# Substitutions in a minibinder against an N-acetyltransferase domain

The target is an N-acetyltransferase domain-containing protein from Alphaproteobacteria.

Target sequence: MDIATRRMTADDLNALKGIDAAPTLNSTADRTADRIEGLASFLGQKAGAGLVAYALATDAMPELLLGYIIGFSVNQDAEIIDLVVRSDYRRQGIGRQLIKGFCDAFGDHVTYLEVARKNRPAYQLYLNMGFVEYGNRKAYYQTANGRDDAILMRKYGSISPDIKLKS

Starting minibinder sequence: MTAEEELEEILESLSKIIQESYELVEKLKEVDPKRAMRFKYGDIVTLKMIRYAFFSLYKEVKRQ

Co-folded model of the target and the binder:
């Protein structure tokens, strides 16, 4: 399957309704319409940025959106806000392509993110992509199963400044 | 208090506000889930951008 990425636009919002962003085992999972409302609000922000991953169209099939990544850039630092891959297309390198594309486009200095401690697949993916821990926030995320810590991670870009801050 | 120390306190205060805002999202979902998502991906993202602006200033002050 030929996979590519491109800049997310408002025109992608309808096709993104087909992406199952959360498991159904959890009553706090966001409904598709609510998630799309959030993405529309995000795209209305000037500093906000997103990429979509898609399977290339063929003569038999239109292009298929497979996932997305959103974040922002301020003064050449960046933060990843969310990373979503279709559940039926996971473990095919789509998350890696989205992270790489985001960092290449927006992460000139430092790219930051926050990930739930119990979200081990995402945490491991970010480690494999060169992110390292620099802190945590205890009981930061409210989940259906109680609170979860946030792990703070960062990745230095090719022109990162050599400046460190306390969390 | 130095400018550096004041900026450290501002950054910590913004981090607490952002955390509390995420907690509010979960309560808002029970009342108005679309408004909760607009708050999460609009307003809270704005708060994070403001924190990064102060962080940029902090880096400049610390370098001097």
């Amino acid at each position: 399957m030929d996979i590519a990425t491109r800049r997310m636009t408002a025109d992608d919002l309808n096709a993104l309704k087909g992406i199952d962003a959360a498991p159904t085992l959890n009553s706090t999972a966001d409904r598709t319409a609510d998630r799309i409302e959030g993405l529309a609000s995000f795209l209305g922000q000037k500093a906000g940025a997103g990429l979509v991953a898609y399977a290339l169209a063929t003569d038999a099939m239109p292009e298929l959106l497979l996932g997305y990544i959103i974040g922002f850039s301020v003064n050449q630092d960046a933060e990843i806000i969310d990373l979503v891959v279709r559940s039926d297309y996971r473990r095919q390198g789509i998350g890696r392509q989205l992270i790489k594309g985001f960092c290449d486009a927006f992460g000139d200095h430092v790219t930051y993110l926050e990930v739930a401690r119990k979200n081990r697949p995402a945490y491991q993916l970010y480690l494999n992509m060169g992110f390292v821990e620099y802190g945590n926030r205890k009981a930061y995320y409210q989940t259906a199963n109680g609170r979860d810590d946030a792990i703070l991670m960062r990745k230095y870009g090719s022109i990162s400044p050599d400046i460190k801050l306390k969390s | 208090m130095t400018a550096e120390e004041e900026l450290e306190e501002i950054l910590e205060s913004l981090s607490k506000i952002i955390q509390e805002s995420y907690e509010l999202v979960e309560k808002l979902k029970e009342v108005d889930p679309k408004r909760a998502m607009r708050f999460k991906y609009g307003d809270i993202v704005t708060l994070k951008m403001i924190r990064y602006a102060f962080f940029s200033l902090y880096k400049e002050v610390k370098r001097q």

All structures were computed, and every effect on binding is a judgment drawn from a model's assessment of the interface, not a measurement.

## The target's strands and Tyr140 loop

Round 1 changed Lys48 to Leu in the binder's second helix. The lysine had lain against target Phe72 and formed salt bridges with Glu79 and Glu114. The variant was expected to be a stronger binder and became the working design. Leucine gave up the salt bridges but touched both Phe72 and Ile81, suggesting that a compact nonpolar group suited this patch better than a charge, which is costly to withdraw from water.

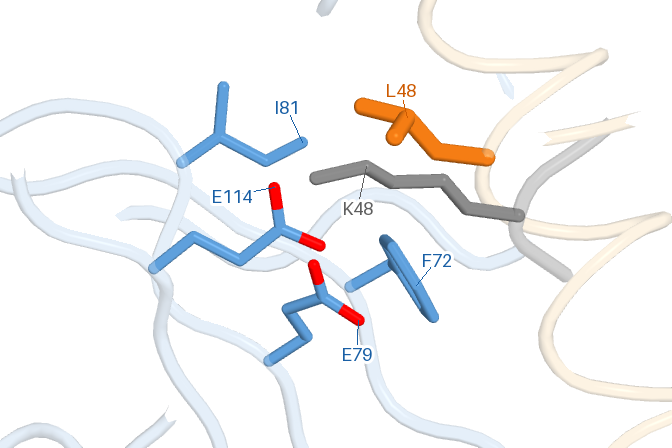
Lys48 to Leu beside target Phe72, Glu79, Ile81 and Glu114, with the old side chain gray, the new one orange and target residues blue. Throughout, dashed lines are the polar contacts of just the one model drawn; some don't hold up in repeat predictions, and the text doesn't count them.

Round 2 changed Gln19 to Leu in the first helix, where glutamine rested on target Tyr140 and hydrogen-bonded to its backbone. The substitution was predicted to be tolerated, without gain, and was not kept. Leucine contacted Tyr140 and Tyr141, perhaps offsetting the loss of that bond and of the salt bridge from binder Glu23 to target Arg147.

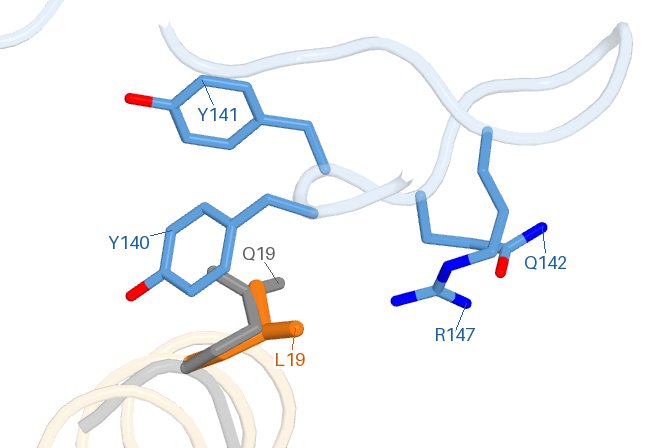
Gln19 to Leu near target Tyr140, Tyr141 and Arg147.

Round 3 combined Met49 to Gln with Tyr52 to Arg in the second helix. Both old residues touched target Phe72; the tyrosine also met Val74, Asp77 and Tyr112, hydrogen-bonding to Asp77. The pair was predicted to boost binding, and both substitutions entered the working design. Gln49 reached Phe72 and Val74, while Arg52 kept the tyrosine's neighbors and added a salt bridge to Glu79. Arginine's long stem and positive tip plausibly suited this partly nonpolar, partly acidic surface, although the round could not apportion credit.

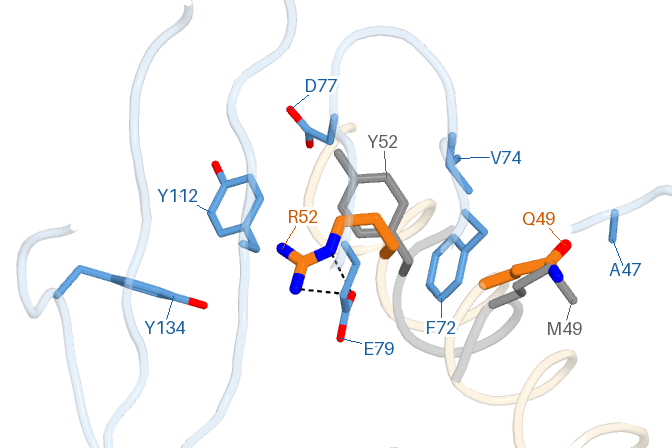
Met49 to Gln and Tyr52 to Arg near target Phe72, Val74, Asp77, Glu79 and Tyr112.

Round 4 paired Met37 to Tyr with Arg52 to Tyr. Met37, early in the second helix, lay against target Asp30, Asp34 and Arg35, and Arg52 held the bridge to Glu79. The variant ranked far lower. Tyr37 kept methionine's partners and hydrogen-bonded to Asp30, while Tyr52 bonded to Asp77 but lacked contact with Glu79 and Tyr112. Losing the charge pair may have mattered, as may the added bulk at position 37.

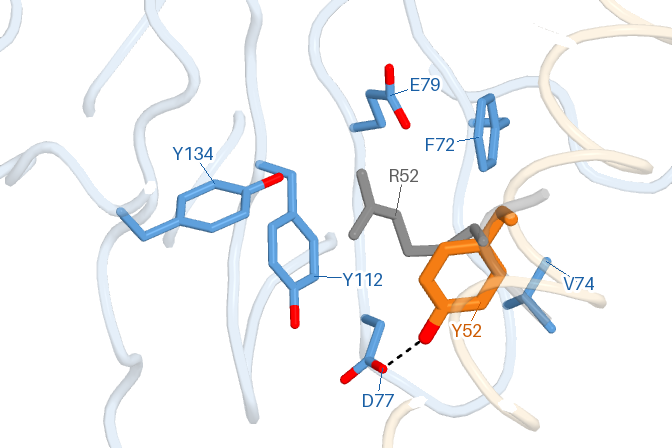
Arg52 to Tyr near target Phe72, Asp77, Glu79 and Tyr112.

## Along the binder's second helix

Round 5 changed Gln19 to Glu and Tyr41 to Arg. Gln19 now hydrogen-bonded to the backbone of target Ala139 and Tyr140. Tyr41, in the second helix, sat against target Gly38 and Ile70 and hydrogen-bonded to Asp82. The predicted effect was strongly negative. The model could not place the binder reliably, so no new contacts could be read, and either new charge might have been responsible.

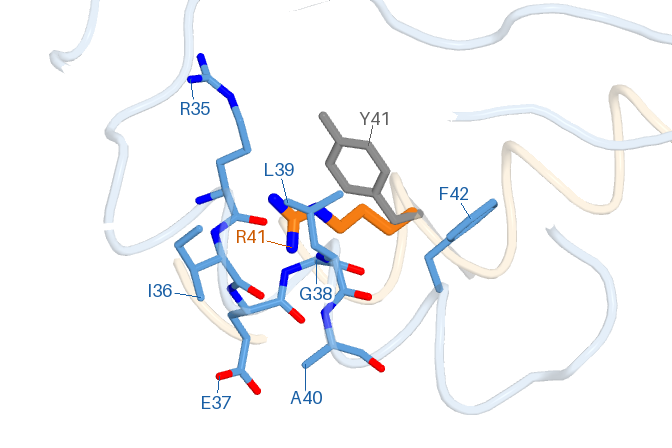
Tyr41 to Arg, laid onto the earlier pose, near target Arg35, Gly38, Leu39 and Phe42.

In round 6, Lys34 to Arg accompanied Arg52 to Gln. Lys34, near the start of the second helix, touched target Glu37, while Arg52 stretched across the strands to Glu79. This variant was expected to be a weaker binder. Arg34 formed a salt bridge with target Asp34, but Gln52 retained only Phe72 and Val74. The new bridge apparently did not compensate for the shorter, neutral residue at 52.

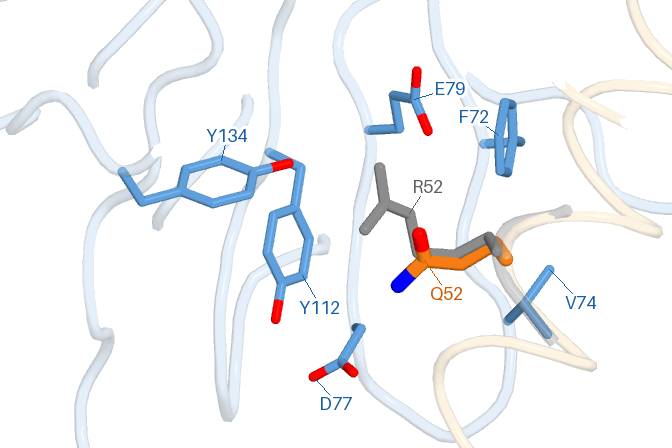
Arg52 to Gln near target Phe72, Val74, Asp77 and Glu79.

Round 7 tested Pro33 to Gln with Arg52 to Phe. The proline touched target Asp34 from the head of the second helix, and the arginine paired with Glu79. Together they were predicted to diminish binding sharply. Gln33 found no lasting partner, and Phe52 spread over the strands but could form no salt bridge. Removing proline may also have loosened the start of the helix.

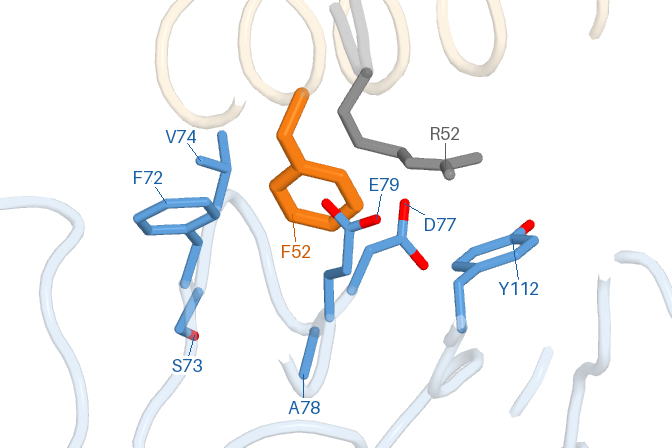
Arg52 to Phe near target Phe72, Val74, Ala78, Glu79 and Tyr112.

Round 8 changed Ala53 to Pro and Ser56 to Leu, late in the same helix. Alanine only grazed target Val74, and serine hydrogen-bonded to Asn75. The combination was predicted to be severely damaging. Pro53 met Val74, while Leu56 lay against Asp77 with no bond to Asn75. Proline lacks the backbone hydrogen needed within a helix, making distortion a plausible, though unisolated, cause.

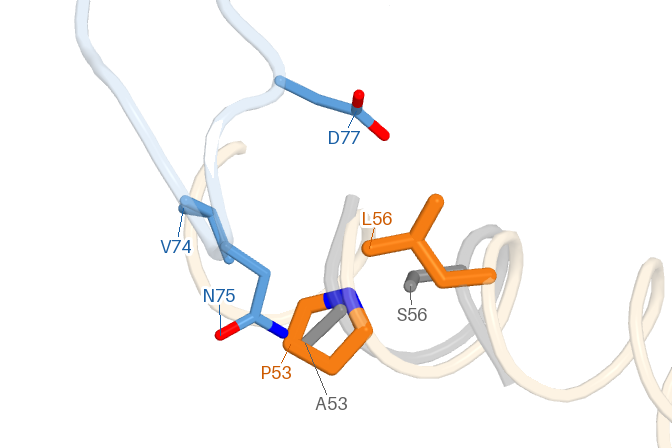
Ala53 to Pro and Ser56 to Leu near target Val74, Asn75 and Asp77.

## The first helix and the facing side of the second

Round 9 changed Ser15 to Asp in the first helix. Serine had hydrogen-bonded to target Arg137 and made a backbone hydrogen bond with Tyr140. The ranking hardly moved, and the working design kept serine. Aspartate formed a salt bridge with Arg137, but the bonds from binder positions 15 and 19 to Tyr140 disappeared, suggesting an even trade.

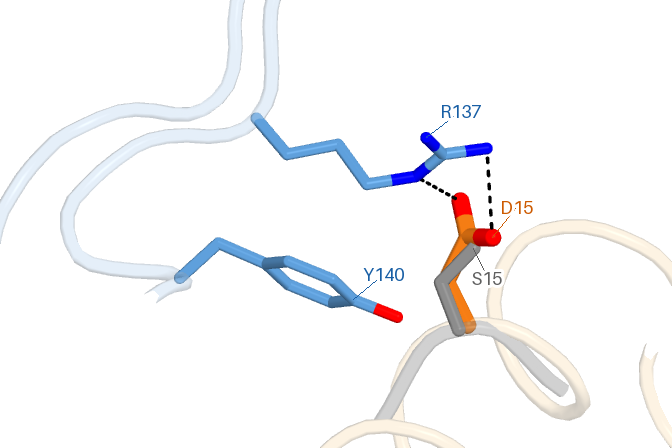
Ser15 to Asp near target Arg137 and Tyr140.

Round 10 combined Gln19 to Ala with Tyr41 to Lys, replacing the amide that bonded to the target's Tyr140 loop and the ring that met its Gly38, Ile70 and Asp82. A much weaker binder was predicted, and again no dependable pose emerged. Since leucine had been tolerated at 19, suspicion fell on Tyr41, although alanine's small size could also have contributed.

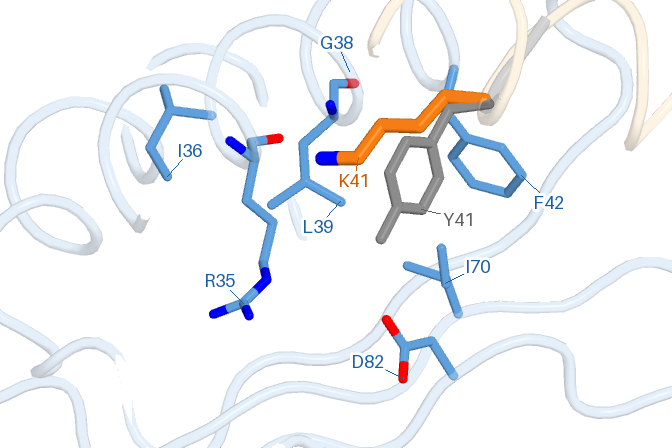
Tyr41 to Lys, laid onto the earlier pose, near target Gly38, Ile70 and Asp82.

Round 11 changed Ser15 to Gly and Ile18 to Leu, both in the first helix. Ser15 engaged target Arg137 and Tyr140, whereas Ile18 only brushed Tyr140. The variant ranked lower. Leu18 remained just as marginal, and Gly15 scarcely reached either target residue. Glycine's poor helix propensity and inability to engage Arg137, which serine and aspartate both did, offered a likely explanation.

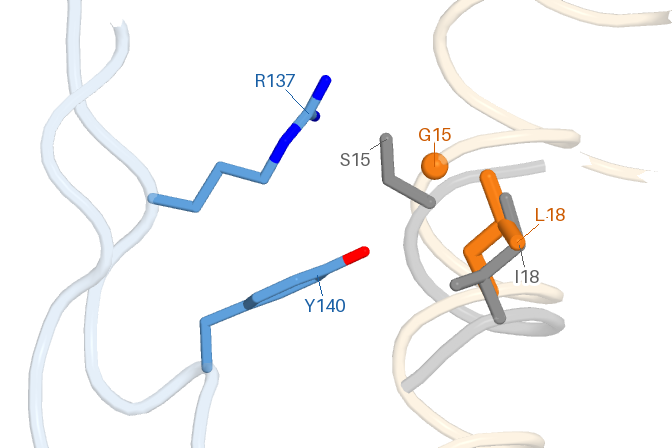
Ser15 to Gly and Ile18 to Leu near target Arg137 and Tyr140.

Round 12 paired Lys29 to Ser with Leu48 to Trp. Lys29, late in the first helix, bonded to the backbone of target Ala29 and formed a salt bridge with Asp30; Leu48 rested on Phe72. The predicted effect was negative. Ser29 made no persistent contact, while Trp48 touched Phe72, Glu79, Ile81 and Glu114. Either the lost lysine interactions or a large ring crowding the glutamates could have been the cause.

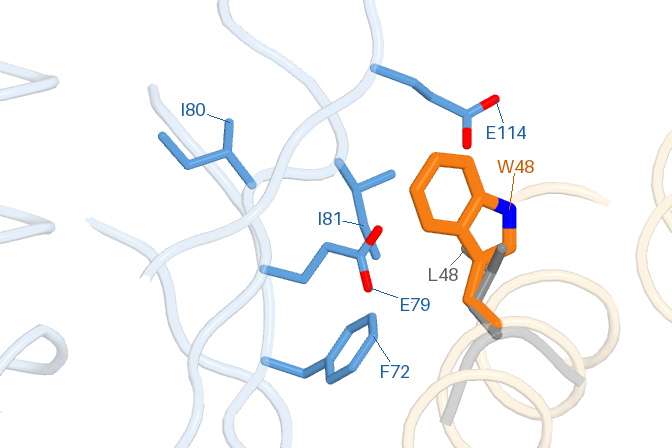
Leu48 to Trp near target Phe72, Glu79, Ile81 and Glu114.

## The middle of the second helix

Round 13 changed Gln49 to Val, at a position contacting target Phe72 and Val74. Predicted binding was essentially unchanged, and glutamine stayed. Valine touched the same residues, so the amide appeared dispensable. This hinted that Arg52 had supplied the gain in round 3.

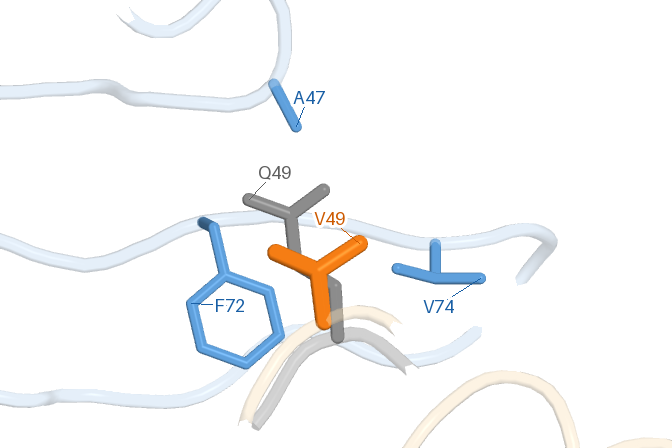
Gln49 to Val near target Ala47, Phe72 and Val74.

Round 14 combined Val45 to Ala with Arg51 to Phe. Valine nestled against target Phe42 and Ile81, while arginine formed a salt bridge with Glu114 despite lying near the like-charged Arg137. The pair was predicted to diminish binding greatly. Ala45 reached only Phe42, and Phe51 settled against no target residue, so nonpolar packing and a charge pair were lost together.

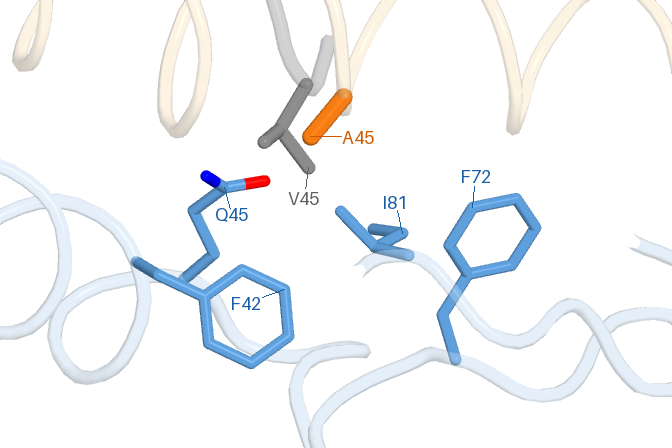
Val45 to Ala near target Phe42, Gln45, Phe72 and Ile81.

Round 15 tested Val45 to Ala alone, trimming the side chain that met target Phe42 and Ile81. It was predicted to be damaging, though less so than the preceding pair. Alanine again fell short of Ile81, probably leaving the site underfilled. The comparison implied that replacing Arg51 had carried its own cost.

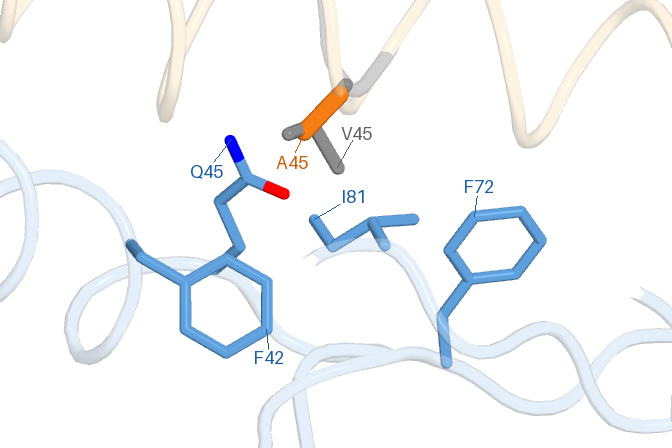
Val45 to Ala as a single substitution, near target Phe42 and Ile81.

Round 16 changed Arg52 to Asn, replacing the residue that spanned target Phe72, Val74, Asp77 and Tyr112 and paired with Glu79. The result ranked lower. Asparagine hydrogen-bonded to Glu79 and retained Phe72 and Val74, but missed Asp77 and Tyr112. A short, neutral donor seemed unable to match arginine's reach and charge.

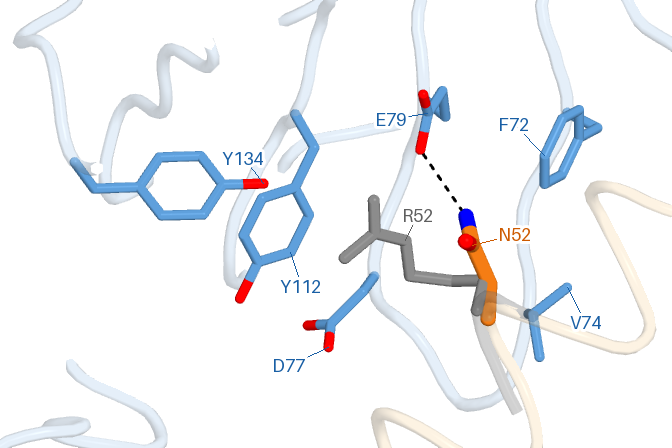
Arg52 to Asn near target Phe72, Val74, Glu79 and Tyr112.

## Around the target's acidic residues

Round 17 changed Glu23 to Met and Met37 to Lys. Glu23, in the first helix, formed a salt bridge with target Arg147, and Met37 lay against Asp30, Asp34 and Arg35. The predicted effect was markedly negative. Met23 hardly reached Arg147. Lys37 paired with Asp30 but left Arg35, and binder Lys40 lost its own bridge to Asp30. The new lysine may simply have displaced an existing partner while the Arg147 bridge went unreplaced.

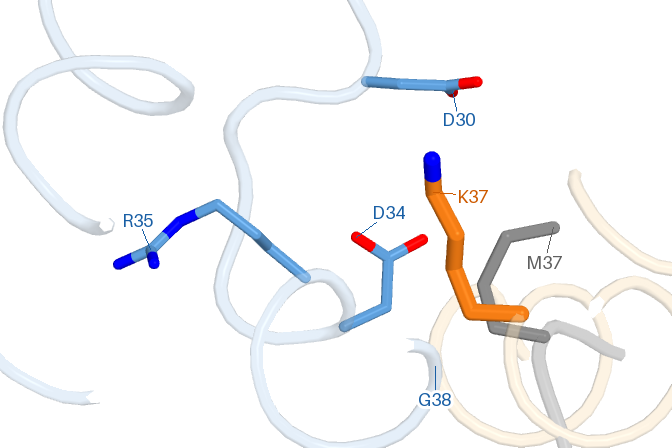
Met37 to Lys near target Asp30, Asp34 and Arg35.

Round 18 examined Arg52 to Phe alone, at the position bridging to target Glu79. The variant was expected to be a weaker binder. Phenylalanine preserved contact with Phe72, Val74, Asp77 and Tyr112 but lacked the bridge, suggesting that coverage without charge was insufficient. The steeper fall in round 7 implied an additional cost from replacing Pro33.

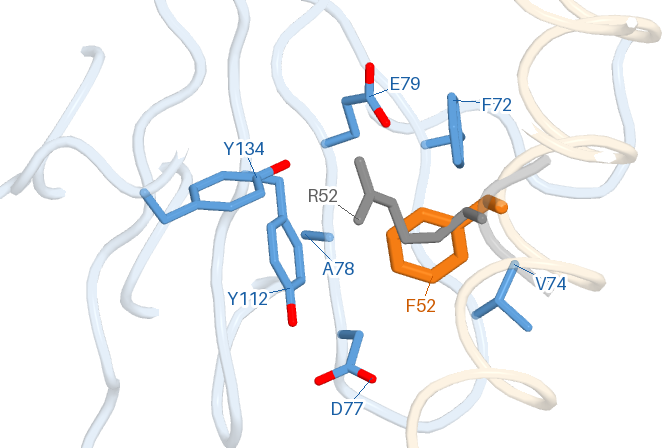
Arg52 to Phe as a single substitution, near target Phe72, Asp77, Glu79 and Tyr112.

Round 19 changed Tyr41 to Glu, replacing the side chain that touched target Gly38 and Ile70 and hydrogen-bonded to Asp82. This was predicted to be highly damaging, and the binder had no credible placement. Glutamate might have repelled Asp82, but the arginine and lysine variants had also lost the pose. A need for the uncharged ring and its hydroxyl fitted all these results better.

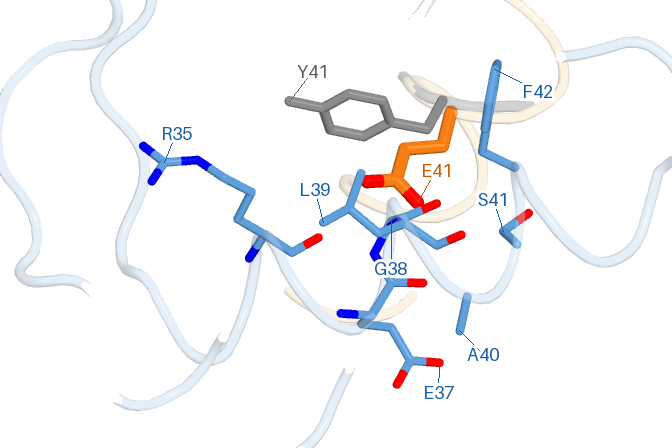
Tyr41 to Glu, laid onto the earlier pose, near target Arg35, Gly38, Leu39 and Phe42.

## What the target wants from a binder

The best design was the working design from round 3, carrying Lys48 to Leu, Met49 to Gln and Tyr52 to Arg. It ranked far above the starting design in predicted binding, with a confidently modelled interface.

Final sequence: MTAEEELEEILESLSKIIQESYELVEKLKEVDPKRAMRFKYGDIVTLLQIRRAFFSLYKEVKRQ

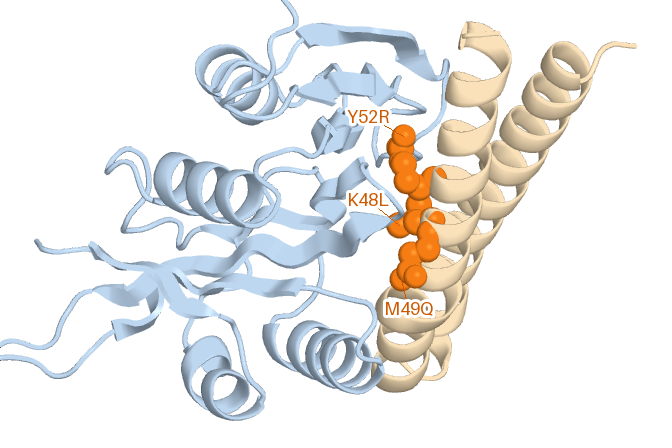
The final complex, with the target pale blue, the binder pale orange and side chains that differ from the start as orange spheres.

The predictions favored an interface carried by the binder's second helix. They called for tyrosine at 41, against target Gly38, Ile70 and Asp82, and compact nonpolar residues at 45 and 48, against target Phe42, Ile81 and Phe72. At 52 they favored arginine, long enough to cross the strands and charged to pair with target Glu79. Less direct evidence supported keeping binder Arg51 opposite target Glu114, and Pro33 at the start of the helix.

There was more latitude elsewhere in the binder: serine or aspartate served at 15, glutamine or leucine at 19, and glutamine or valine at 49. The predictions argued against a charge at 41, alanine at 45, and short or neutral residues at 52. From paired substitutions only, they also cautioned against glycine or proline within the helices, replacing Met37, and removing the salt bridges of Glu23 and Lys29.